# Fitting a Nanobody to an HPt Domain

A surface that mixes exposed methionines and tyrosines with glutamines and charged side chains makes competing demands on a binder. The nonpolar groups need to be covered, yet any polar group buried along with them needs a partner to replace the water it loses. Here that surface belongs to an HPt domain-containing protein from Flavobacteriaceae, and the binder is a nanobody. All structures and binding effects described here are computed, and none has been measured.

Target sequence: MNLSENSNLSNNKLYNLDVIDKMCRGNKEQIIKMVEVFIDQISEAILEMEAAYSENDIVKFKKITHKIKPTLTYYGTSTLEKKLVLTENLVSKEIPSDELKLEISNLKSISKEVINEMKNDFKITNI

Starting nanobody: EVQLVESGGGLVQAGGSLRLSCVASGIDFDDFYTAWYRQPPGNERDWVATIFLDTTIYADSVKGRFTVSRDNAKNTLYLQMNSLEPEDTATYYCWDVDYEIWGQGTLVTVSS

Predicted starting complex, target first:
């Protein structure tokens, strides 16, 4: 018996490549390389955010979030994008730094889930 | 009035180099996605290289030999092609995703 109904619950899928597919004109080699670009960029951005937080460098933190936000939009990662916006708002307000640290950790956790889903879907094993 | 014009193609010996240009007029190139494609004689148009945001990516068949770049002041996309092989013979096109337009193409012929 096929249990594809669980995989077809893609209403909760963590990404959407419709825009990327249009950009790539359906070229499979290009789509896979674009997915690899996403994985690398998000992984790097999370590490840079953690470093900027440790250094109390608000300017650097904001540059990282502004740089990565279009990527989250184009890959249809709306849950991750919403969390990034919340994180940006915390940096822009007078808030406790423990709250910002928690949101960075939440962002990292969701990023990991998105990356794992992409790796499984596209059989990516080398990054 | 919106158009892309490729240039720099020609006949070159295997092992040689060429630099292709694509000049946009009536629009500015989209900063987030521009690409080069090529169509070998009698074959479908195939992907060569992309600039996506600040990242360049390449088809495996050209990686290490081709370099894509952009000069925003000249509104020009470039493709530097080194170590050319006969299999690189094709008409080369640039493409802009926002306007979904192609240029007219520039023919590259690589002889052995």
């Amino acid at each position: 018996m096929n249990l594809s109904e669980n995989s077809n619950l893609s209403n909760n899928k963590l990404y959407n490549l419709d825009v990327i597919d249009k950009m790539c004109r359906g070229n499979k080699e290009q789509i896979i390389k674009m997915v690899e670009v996403f994985i690398d960029q998000i992984s790097e951005a999370i590490l840079e955010m953690e470093a900027a937080y440790s250094e109390n460098d608000i300017v650097k933190f904001k540059k990282i979030t502004h740089k990565i936000k279009p990527t989250l939009t184009y890959y249809g990662t709306s849950t991750l994008e919403k969390k990034l916006v919340l994180t940006e708002n915390l940096v822009s307000k007078e808030i406790p730094s423990d709250e910002l640290k928690l949101e960075i950790s939440n962002l990292k956790s969701i990023s990991k889930e998105v990356i794992n889903e992409m790796k499984n879907d596209f059989k990516i094993t080398n990054i | 009035e919106v158009q892309l014009v490729e240039s720099g193609g020609g006949l070159v010996q295997a092992g040689g180099s060429l630099r292709l240009s694509c000049v946009a007029s009536g629009i500015d190139f989209d900063d987030f996605y521009t690409a080069w494609y090529r169509q070998p004689p009698g074959n479908e148009r195939d992907w060569v290289a992309t600039i996506f945001l600040d990242t360049t990516i390449y088809a495996d068949s050209v990686k290490g030999r081709f370099t894509v770049s952009r000069d925003n002041a000249k509104n020009t996309l470039y493709l530097q092609m080194n170590s050319l092989e006969p299999e690189d013979t094709a008409t080369y096109y640039c493409w802009d995703v926002d306007y979904e337009i192609w240029g007219q193409g520039t023919l590259v012929t690589v002889s052995s």

Residues are numbered sequentially along each chain, without an antibody numbering scheme. Every swap is in the binder, and each variant is compared with the parent sequence, the best design up to that point.

## CDR1 and CDR2 around target M23

The first variant combines F32->W and Y33->F in CDR1 with T55->Q in CDR2. F32 rests on target M23 and Y74, Y33 hydrogen-bonds to target Q30 and the M23 backbone, and T55 touches target V37 while bonding to Q41. The variant shows essentially unchanged predicted binding and is not kept. W32 retains the same partners, F33 trades its hydrogen bonds for contact with target M34, and Q55 merely leans on target Q41. New packing may offset the lost bonds.

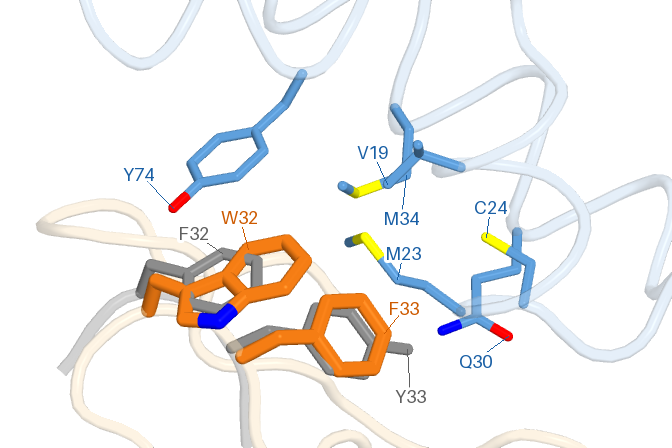
Y33->F and F32->W near target M23, Q30, M34 and Y74, with old side chains gray, new ones orange and target residues blue. In every panel, a dashed line is a polar contact in that particular model; the discussion ignores those that don't recur across predictions.

F32->G removes the ring lying on target M23 and Y74, while T50->V removes the CDR2 hydroxyl bonded to target Q30. With these swaps on the binder, predicted binding is far down against the parent sequence. No reliable bound structure emerges. Glycine probably loosens the loop, and valine, though shaped like threonine, cannot supply its hydrogen bond.

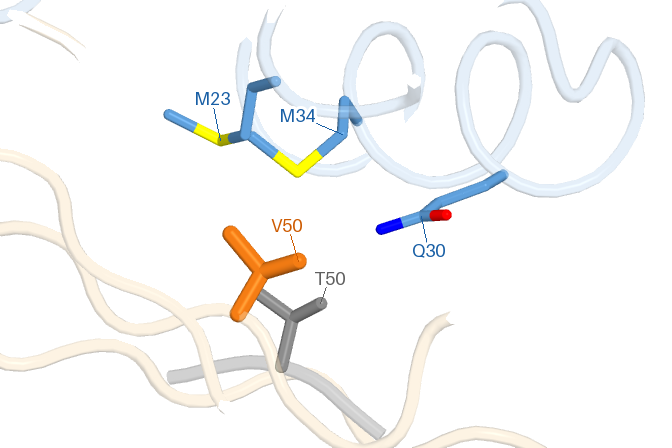
T50->V beside target M23, Q30 and M34.

Next come F32->L, over target M23 and Y74; L53->I, where leucine grazes target T71; and T55->P, beside target V37 and Q41. By prediction, this variant should bind far less tightly than the parent sequence. Its placement is uncertain, but proline is a plausible cause, since it removes a hydroxyl and constrains the CDR2 backbone.

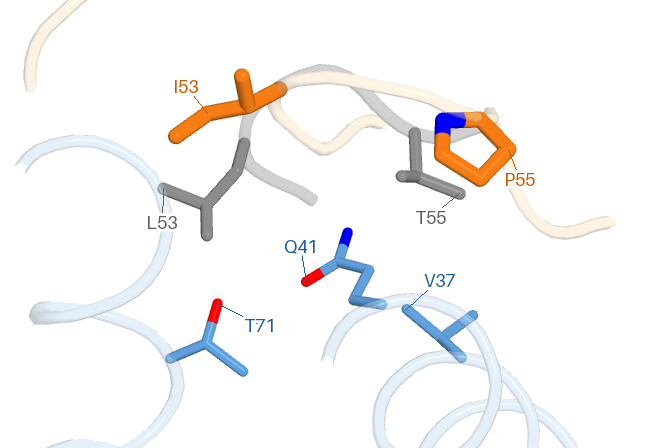
L53->I and T55->P laid onto the earlier design's pose, near target V37, Q41 and T71.

F32->P and L53->R again replace the ring on target M23 and Y74 and the leucine at the edge of target T71. For this pair, the model expects binding to rise, and the variant becomes the parent sequence. P32 keeps the ring's partners. R53 lies along target P70 and Y74 and hydrogen-bonds to target T71 and the K67 backbone. Arginine's reach and donor-rich tip probably help, although proline's contribution cannot be separated.

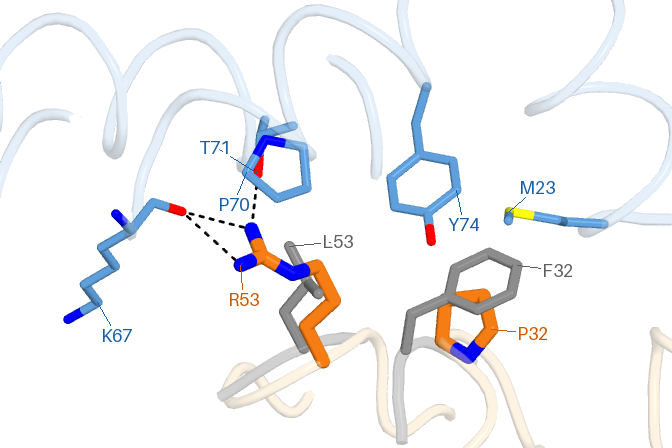
L53->R and F32->P with target M23, K67, P70, T71 and Y74.

## The aromatic center

Y33->L and F52->V replace aromatic rings with smaller aliphatic groups. Y33 bonds to target M23 and Q30 and now also touches M34, while F52 in CDR2 sits among target M23, M34, Y74 and Y75. In the computational screen, the swaps are predicted to weaken binding greatly. The variant cannot be placed with confidence. Valine is probably too short to fill the space among the methionines and tyrosines.

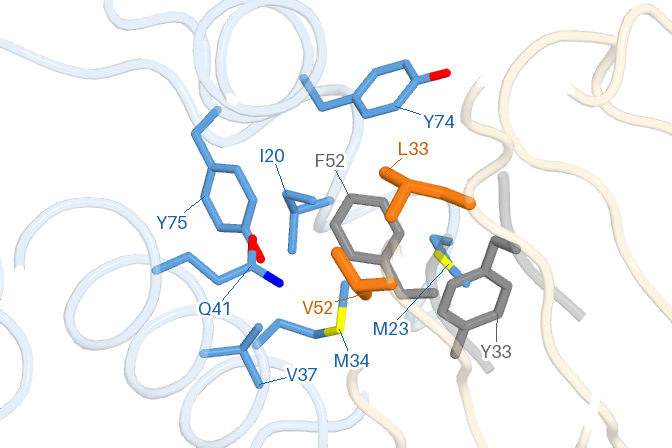
Y33->L and F52->V near target M23, M34, Y74 and Y75.

Y33->I replaces the same tyrosine, R53->K alters the contact with target K67, P70, T71 and Y74, and Y58->N changes a CDR2 residue that brushes target K33. Predicted affinity after these swaps is reduced. I33 touches only target M23, and K53 keeps the hydrogen bonds but loses the packing. Binder F52 shifts from target M23 toward V37 and T71. New backbone-mediated bonds, from N58 to target K33 and from framework Y37 to target C24, apparently do not compensate.

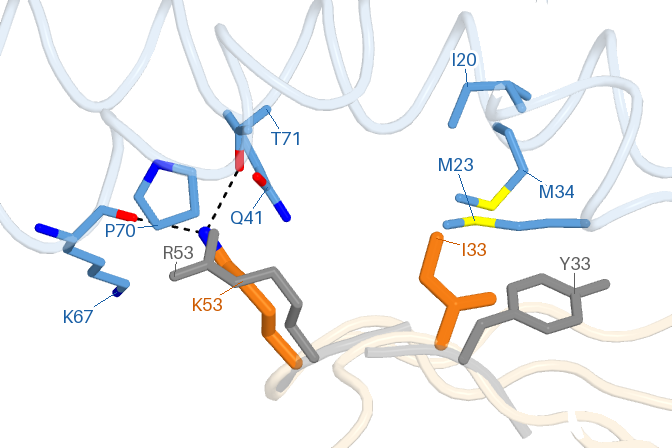
R53->K and Y33->I with target M23, M34, K67, P70 and T71.

T50->I, F52->S and I57->T all fall in CDR2, where T50 bonds to target Q30, F52 fills the nonpolar center, and I57 rests on target K33 and M34. This variant shows much poorer predicted binding, with no dependable bound arrangement. The likely problem is mismatched polarity: hydroxyls now face nonpolar surface, while a hydrocarbon faces an amide.

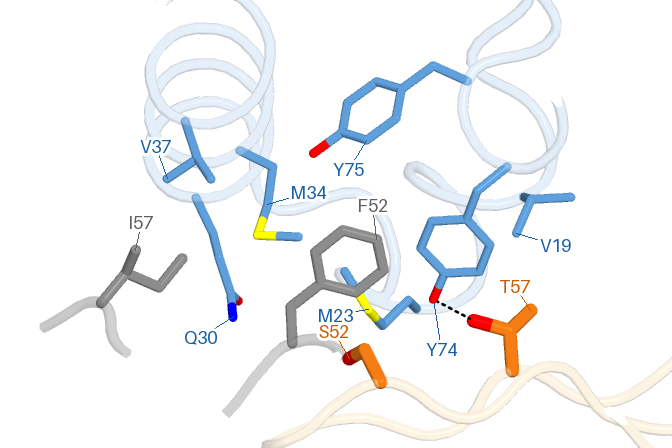
F52->S and I57->T near target M23, M34, V37, Y74 and Y75.

Y33->S, T55->S and V97->A each shrink a side chain. Y33 engages target M23, Q30 and M34, T55 meets target V37 and Q41, and V97 in CDR3 touches target M23. With these on the binder, predicted binding is up, and all three enter the parent sequence. S33 and A97 still touch target M23, and S55 preserves threonine's contacts. The tyrosine's hydrogen bonds are thus dispensable in this combination, though the contacts do not explain the gain.

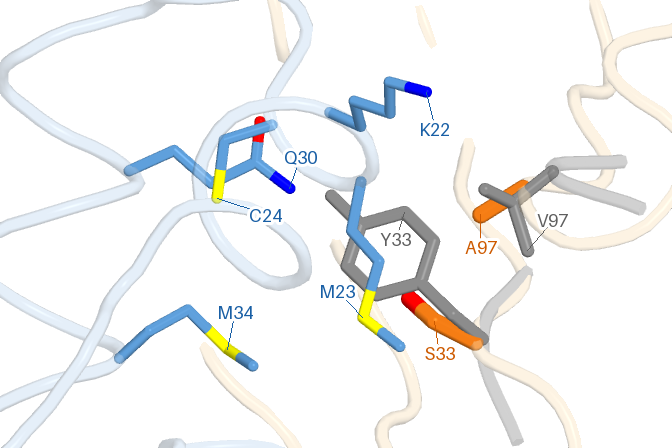
Y33->S and V97->A near target K22, M23, Q30 and M34.

## CDR3 and the CDR2 strands

Y58->N is paired with W95->V. Y58 skims target K33, and W95 in CDR3 lies against target R25, a loop residue. The modelled variant should bind about as well as the parent sequence, which stays in place. N58 remains peripheral, V95 hardly reaches target R25, and binder Y37 loses its contact with that arginine too. This packing seems to tolerate some thinning.

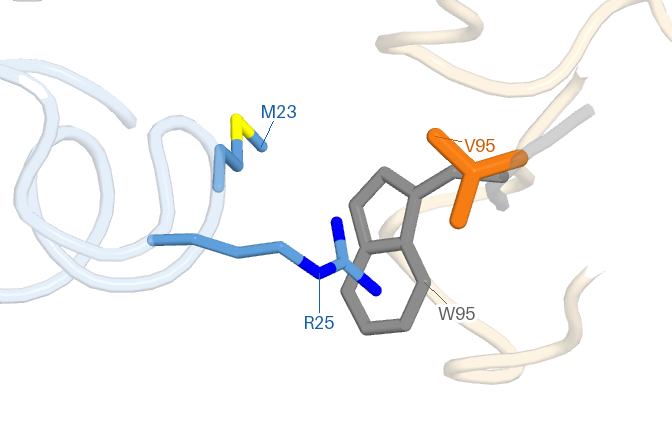
W95->V beside target M23 and R25.

F52->M replaces the ring among target M23, M34, Y74 and Y75, while A59->R lengthens a CDR2 residue just within reach of target E29. Here the model expects binding to fall sharply. M52 loses target M23 and Y75, and R59 gains no firm contact, although framework W47 adds a bond to target Q30. A flexible chain probably cannot cover what the broad ring does, even though both are hydrophobic.

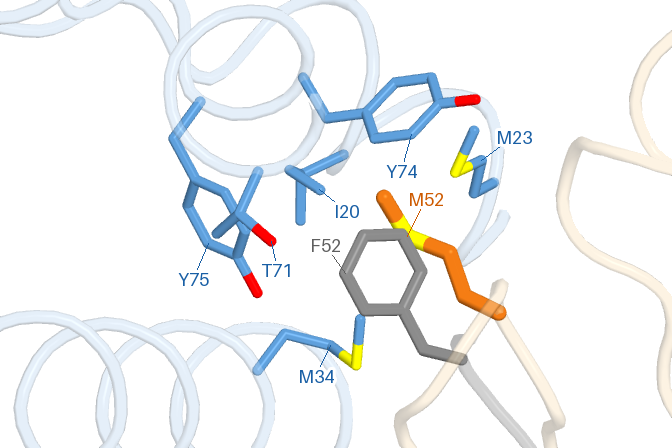
F52->M among target M23, M34, Y74 and Y75.

T50->E, S55->M and I57->Y enlarge the residues facing, respectively, target Q30, target V37 and Q41, and target K33 and M34. The screen predicts greatly weakened binding and yields no trustworthy complex. A partly buried charge at position 50, the missing serine hydroxyl or simple crowding could each contribute.

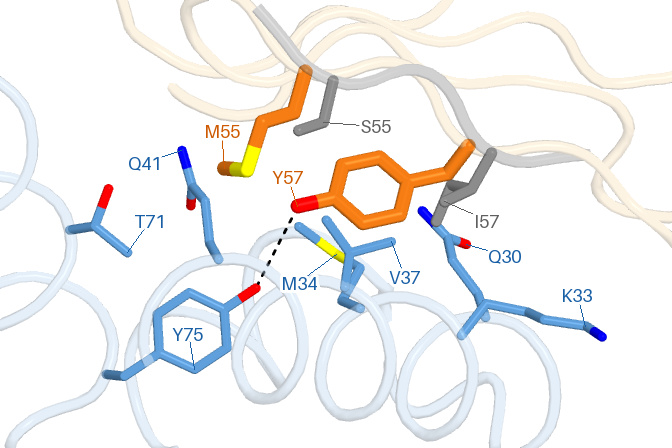
I57->Y and S55->M near target K33, M34, V37 and Q41.

I57->Y returns with A97->L, replacing the isoleucine on target K33 and M34 and the alanine on target M23. Computed affinity after these swaps is reduced. Y57 exchanges target K33 for V37, L97 adds target K22, and framework Y37 and W47 gain hydrogen bonds. However, binder F52 loses target Y75, suggesting that bulk on its flanks disturbs the central fit.

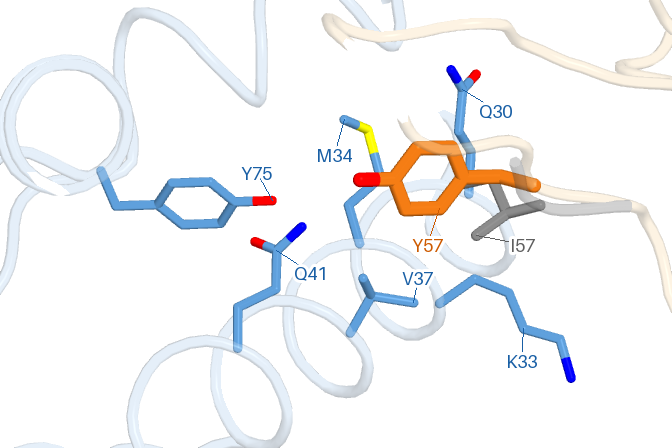
I57->Y with target K33, M34, V37 and Y75.

## The polar rim

S33->P, S55->D and Y58->W change the serine on target M23, the serine at target V37 and Q41, and the tyrosine grazing target K33. The variant shows much poorer predicted binding. P33 adds target Y74, W58 makes a backbone bond with target K33, and binder W95 reaches target M23. Yet D55, while keeping serine's contacts, brings negative charge close to target D40, and binder D60 loses its backbone bond to target E29. Repulsion may outweigh the additions, as might strain from consecutive prolines.

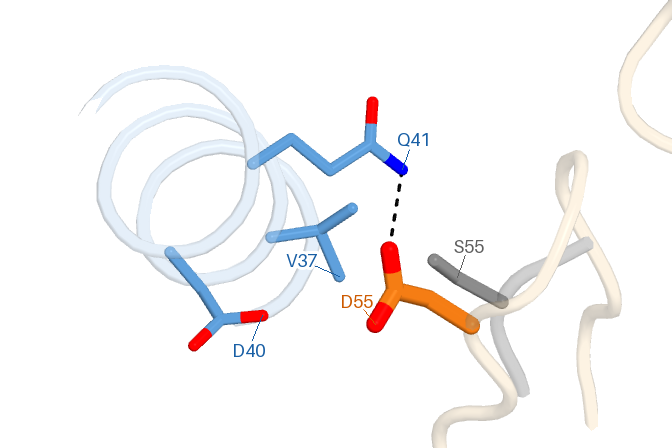
S55->D beside target V37, D40 and Q41.

Y58->K and Y99->R replace tyrosines with positive residues. Y58 only brushes target K33, and Y99 in CDR3 has no lasting target contact. With these on the binder, predicted binding is up, and both join the parent sequence. K58 remains marginal and R99 finds no steady partner, so direct contacts do not explain the result. Longer-range electrostatics is one possibility.

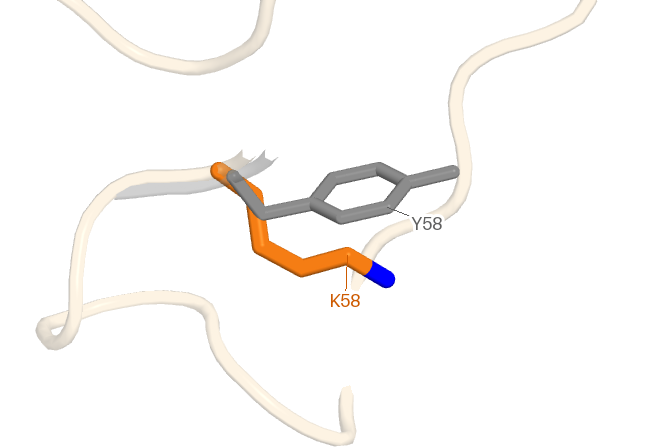
Y58->K, with no target residue close enough to be drawn.

S33->T adds a methyl group against target M23. It comes with D54->Y and A59->I, at CDR2 positions that skim target K67 and target E29 and K33, respectively. The modelled variant should bind far less tightly than the parent sequence. No convincing complex forms, so crowding by the larger side chains is only a guess.

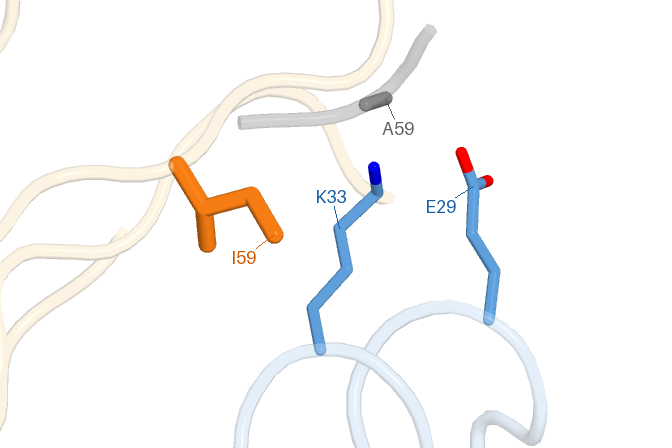
A59->I laid onto the earlier design's pose, near target E29 and K33.

T50->Q and S55->L replace the hydroxyl-bearing residues bonded to target Q30 and Q41. For these swaps, the model expects binding to fall. Q50 still bonds to target Q30, whereas L55 loses target V37 and touches Q41 without bonding. Leucine may leave that amide unsatisfied, though the longer residue at position 50 could share the cost.

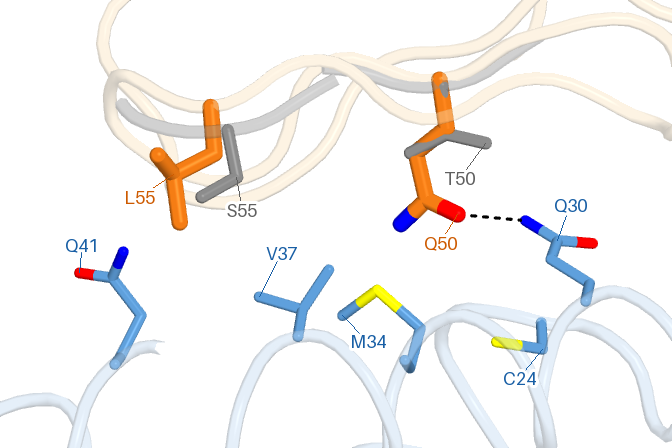
T50->Q and S55->L near target Q30, M34, V37 and Q41.

S55->T restores the original residue at target V37 and Q41, while E100->Q neutralizes the CDR3 glutamate that forms a salt bridge with target K22. Predicted affinity is about unchanged, and the parent sequence stands. T55 keeps serine's contacts, Q100 still rests on target K22, and binder Y37 gains a bond to the target C24 backbone. The salt bridge may be worth little, as is common where water competes for charges.

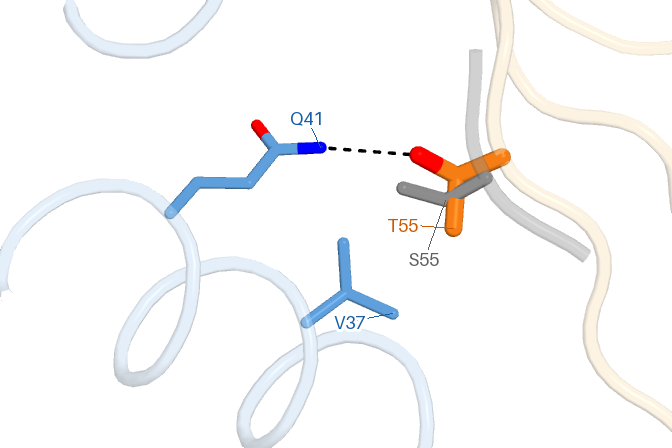
S55->T beside target V37 and Q41.

## The surface around target Y74

R53->K shortens the residue spanning target K67, P70, T71 and Y74, and K58->Y reverts the lysine at the fringe of target K33. The screen predicts weakened binding. K53 retains only the bond to target T71, and Y58 grazes target E29 and K33. Both variants carrying K53 lose the packing on target P70 and Y74, which suggests a role for arginine's flat guanidinium group, though neither isolates the swap.

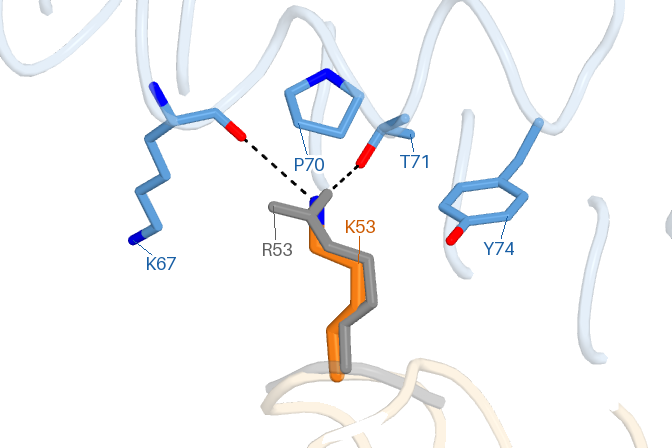
R53->K with target K67, P70, T71 and Y74.

P32->E and F52->H replace the proline on target M23 and Y74 and the phenylalanine among target M23, M34, Y74 and Y75. The variant shows much poorer predicted binding. E32 makes no stable contact and H52 loses target Y75. Binder R53 also loses its bond to target T71, and S55 slips off target V37. These more polar residues probably suit the nonpolar patch badly and unsettle their neighbors.

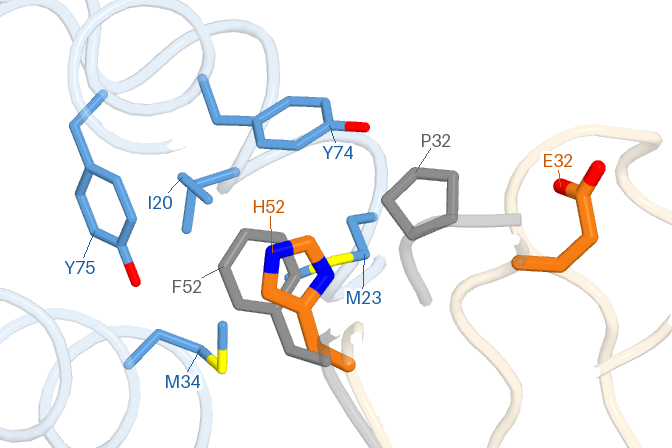
F52->H and P32->E near target M23, M34, Y74 and Y75.

## The whole interface

The best design carries F32->P, Y33->S, L53->R, T55->S, Y58->K, V97->A and Y99->R, and is predicted to bind far better than the starting nanobody, with a confidently modelled interface.

Final nanobody: EVQLVESGGGLVQAGGSLRLSCVASGIDFDDPSTAWYRQPPGNERDWVATIFRDSTIKADSVKGRFTVSRDNAKNTLYLQMNSLEPEDTATYYCWDADREIWGQGTLVTVSS

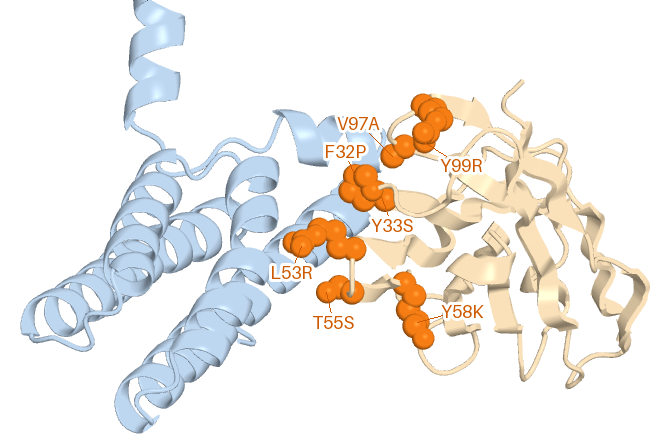
The final complex, with the target pale blue, the binder pale orange and side chains that differ from the start shown as orange spheres.

The predictions favor phenylalanine at binder position 52, set among target M23, M34, Y74 and Y75. Every variant that replaces it fares far worse, although each carries other swaps too. Around it they favor compact P32, S33 and A97 against target M23, I57 against target K33 and M34, and R53 reaching along target P70 and Y74 to bond with T71 and the K67 backbone. The target's glutamines are best met by short hydroxyl-bearing residues: threonine at position 50 for target Q30, and serine or threonine at 55 for target Q41.

The framework supplies contacts that no swap tests, with Y37 and W102 on target R25, W47 along target E29, Q30 and K33, and D60 paired with target K33. Binder positions 95 and 100 appear more forgiving, and positive residues at 58 and 99 are favored as a pair. The combinations that the predictions discourage put smaller or more polar residues at 52, remove the hydroxyl at 50, add bulk at 57 and 97, or place a negative charge at 55 beside target D40.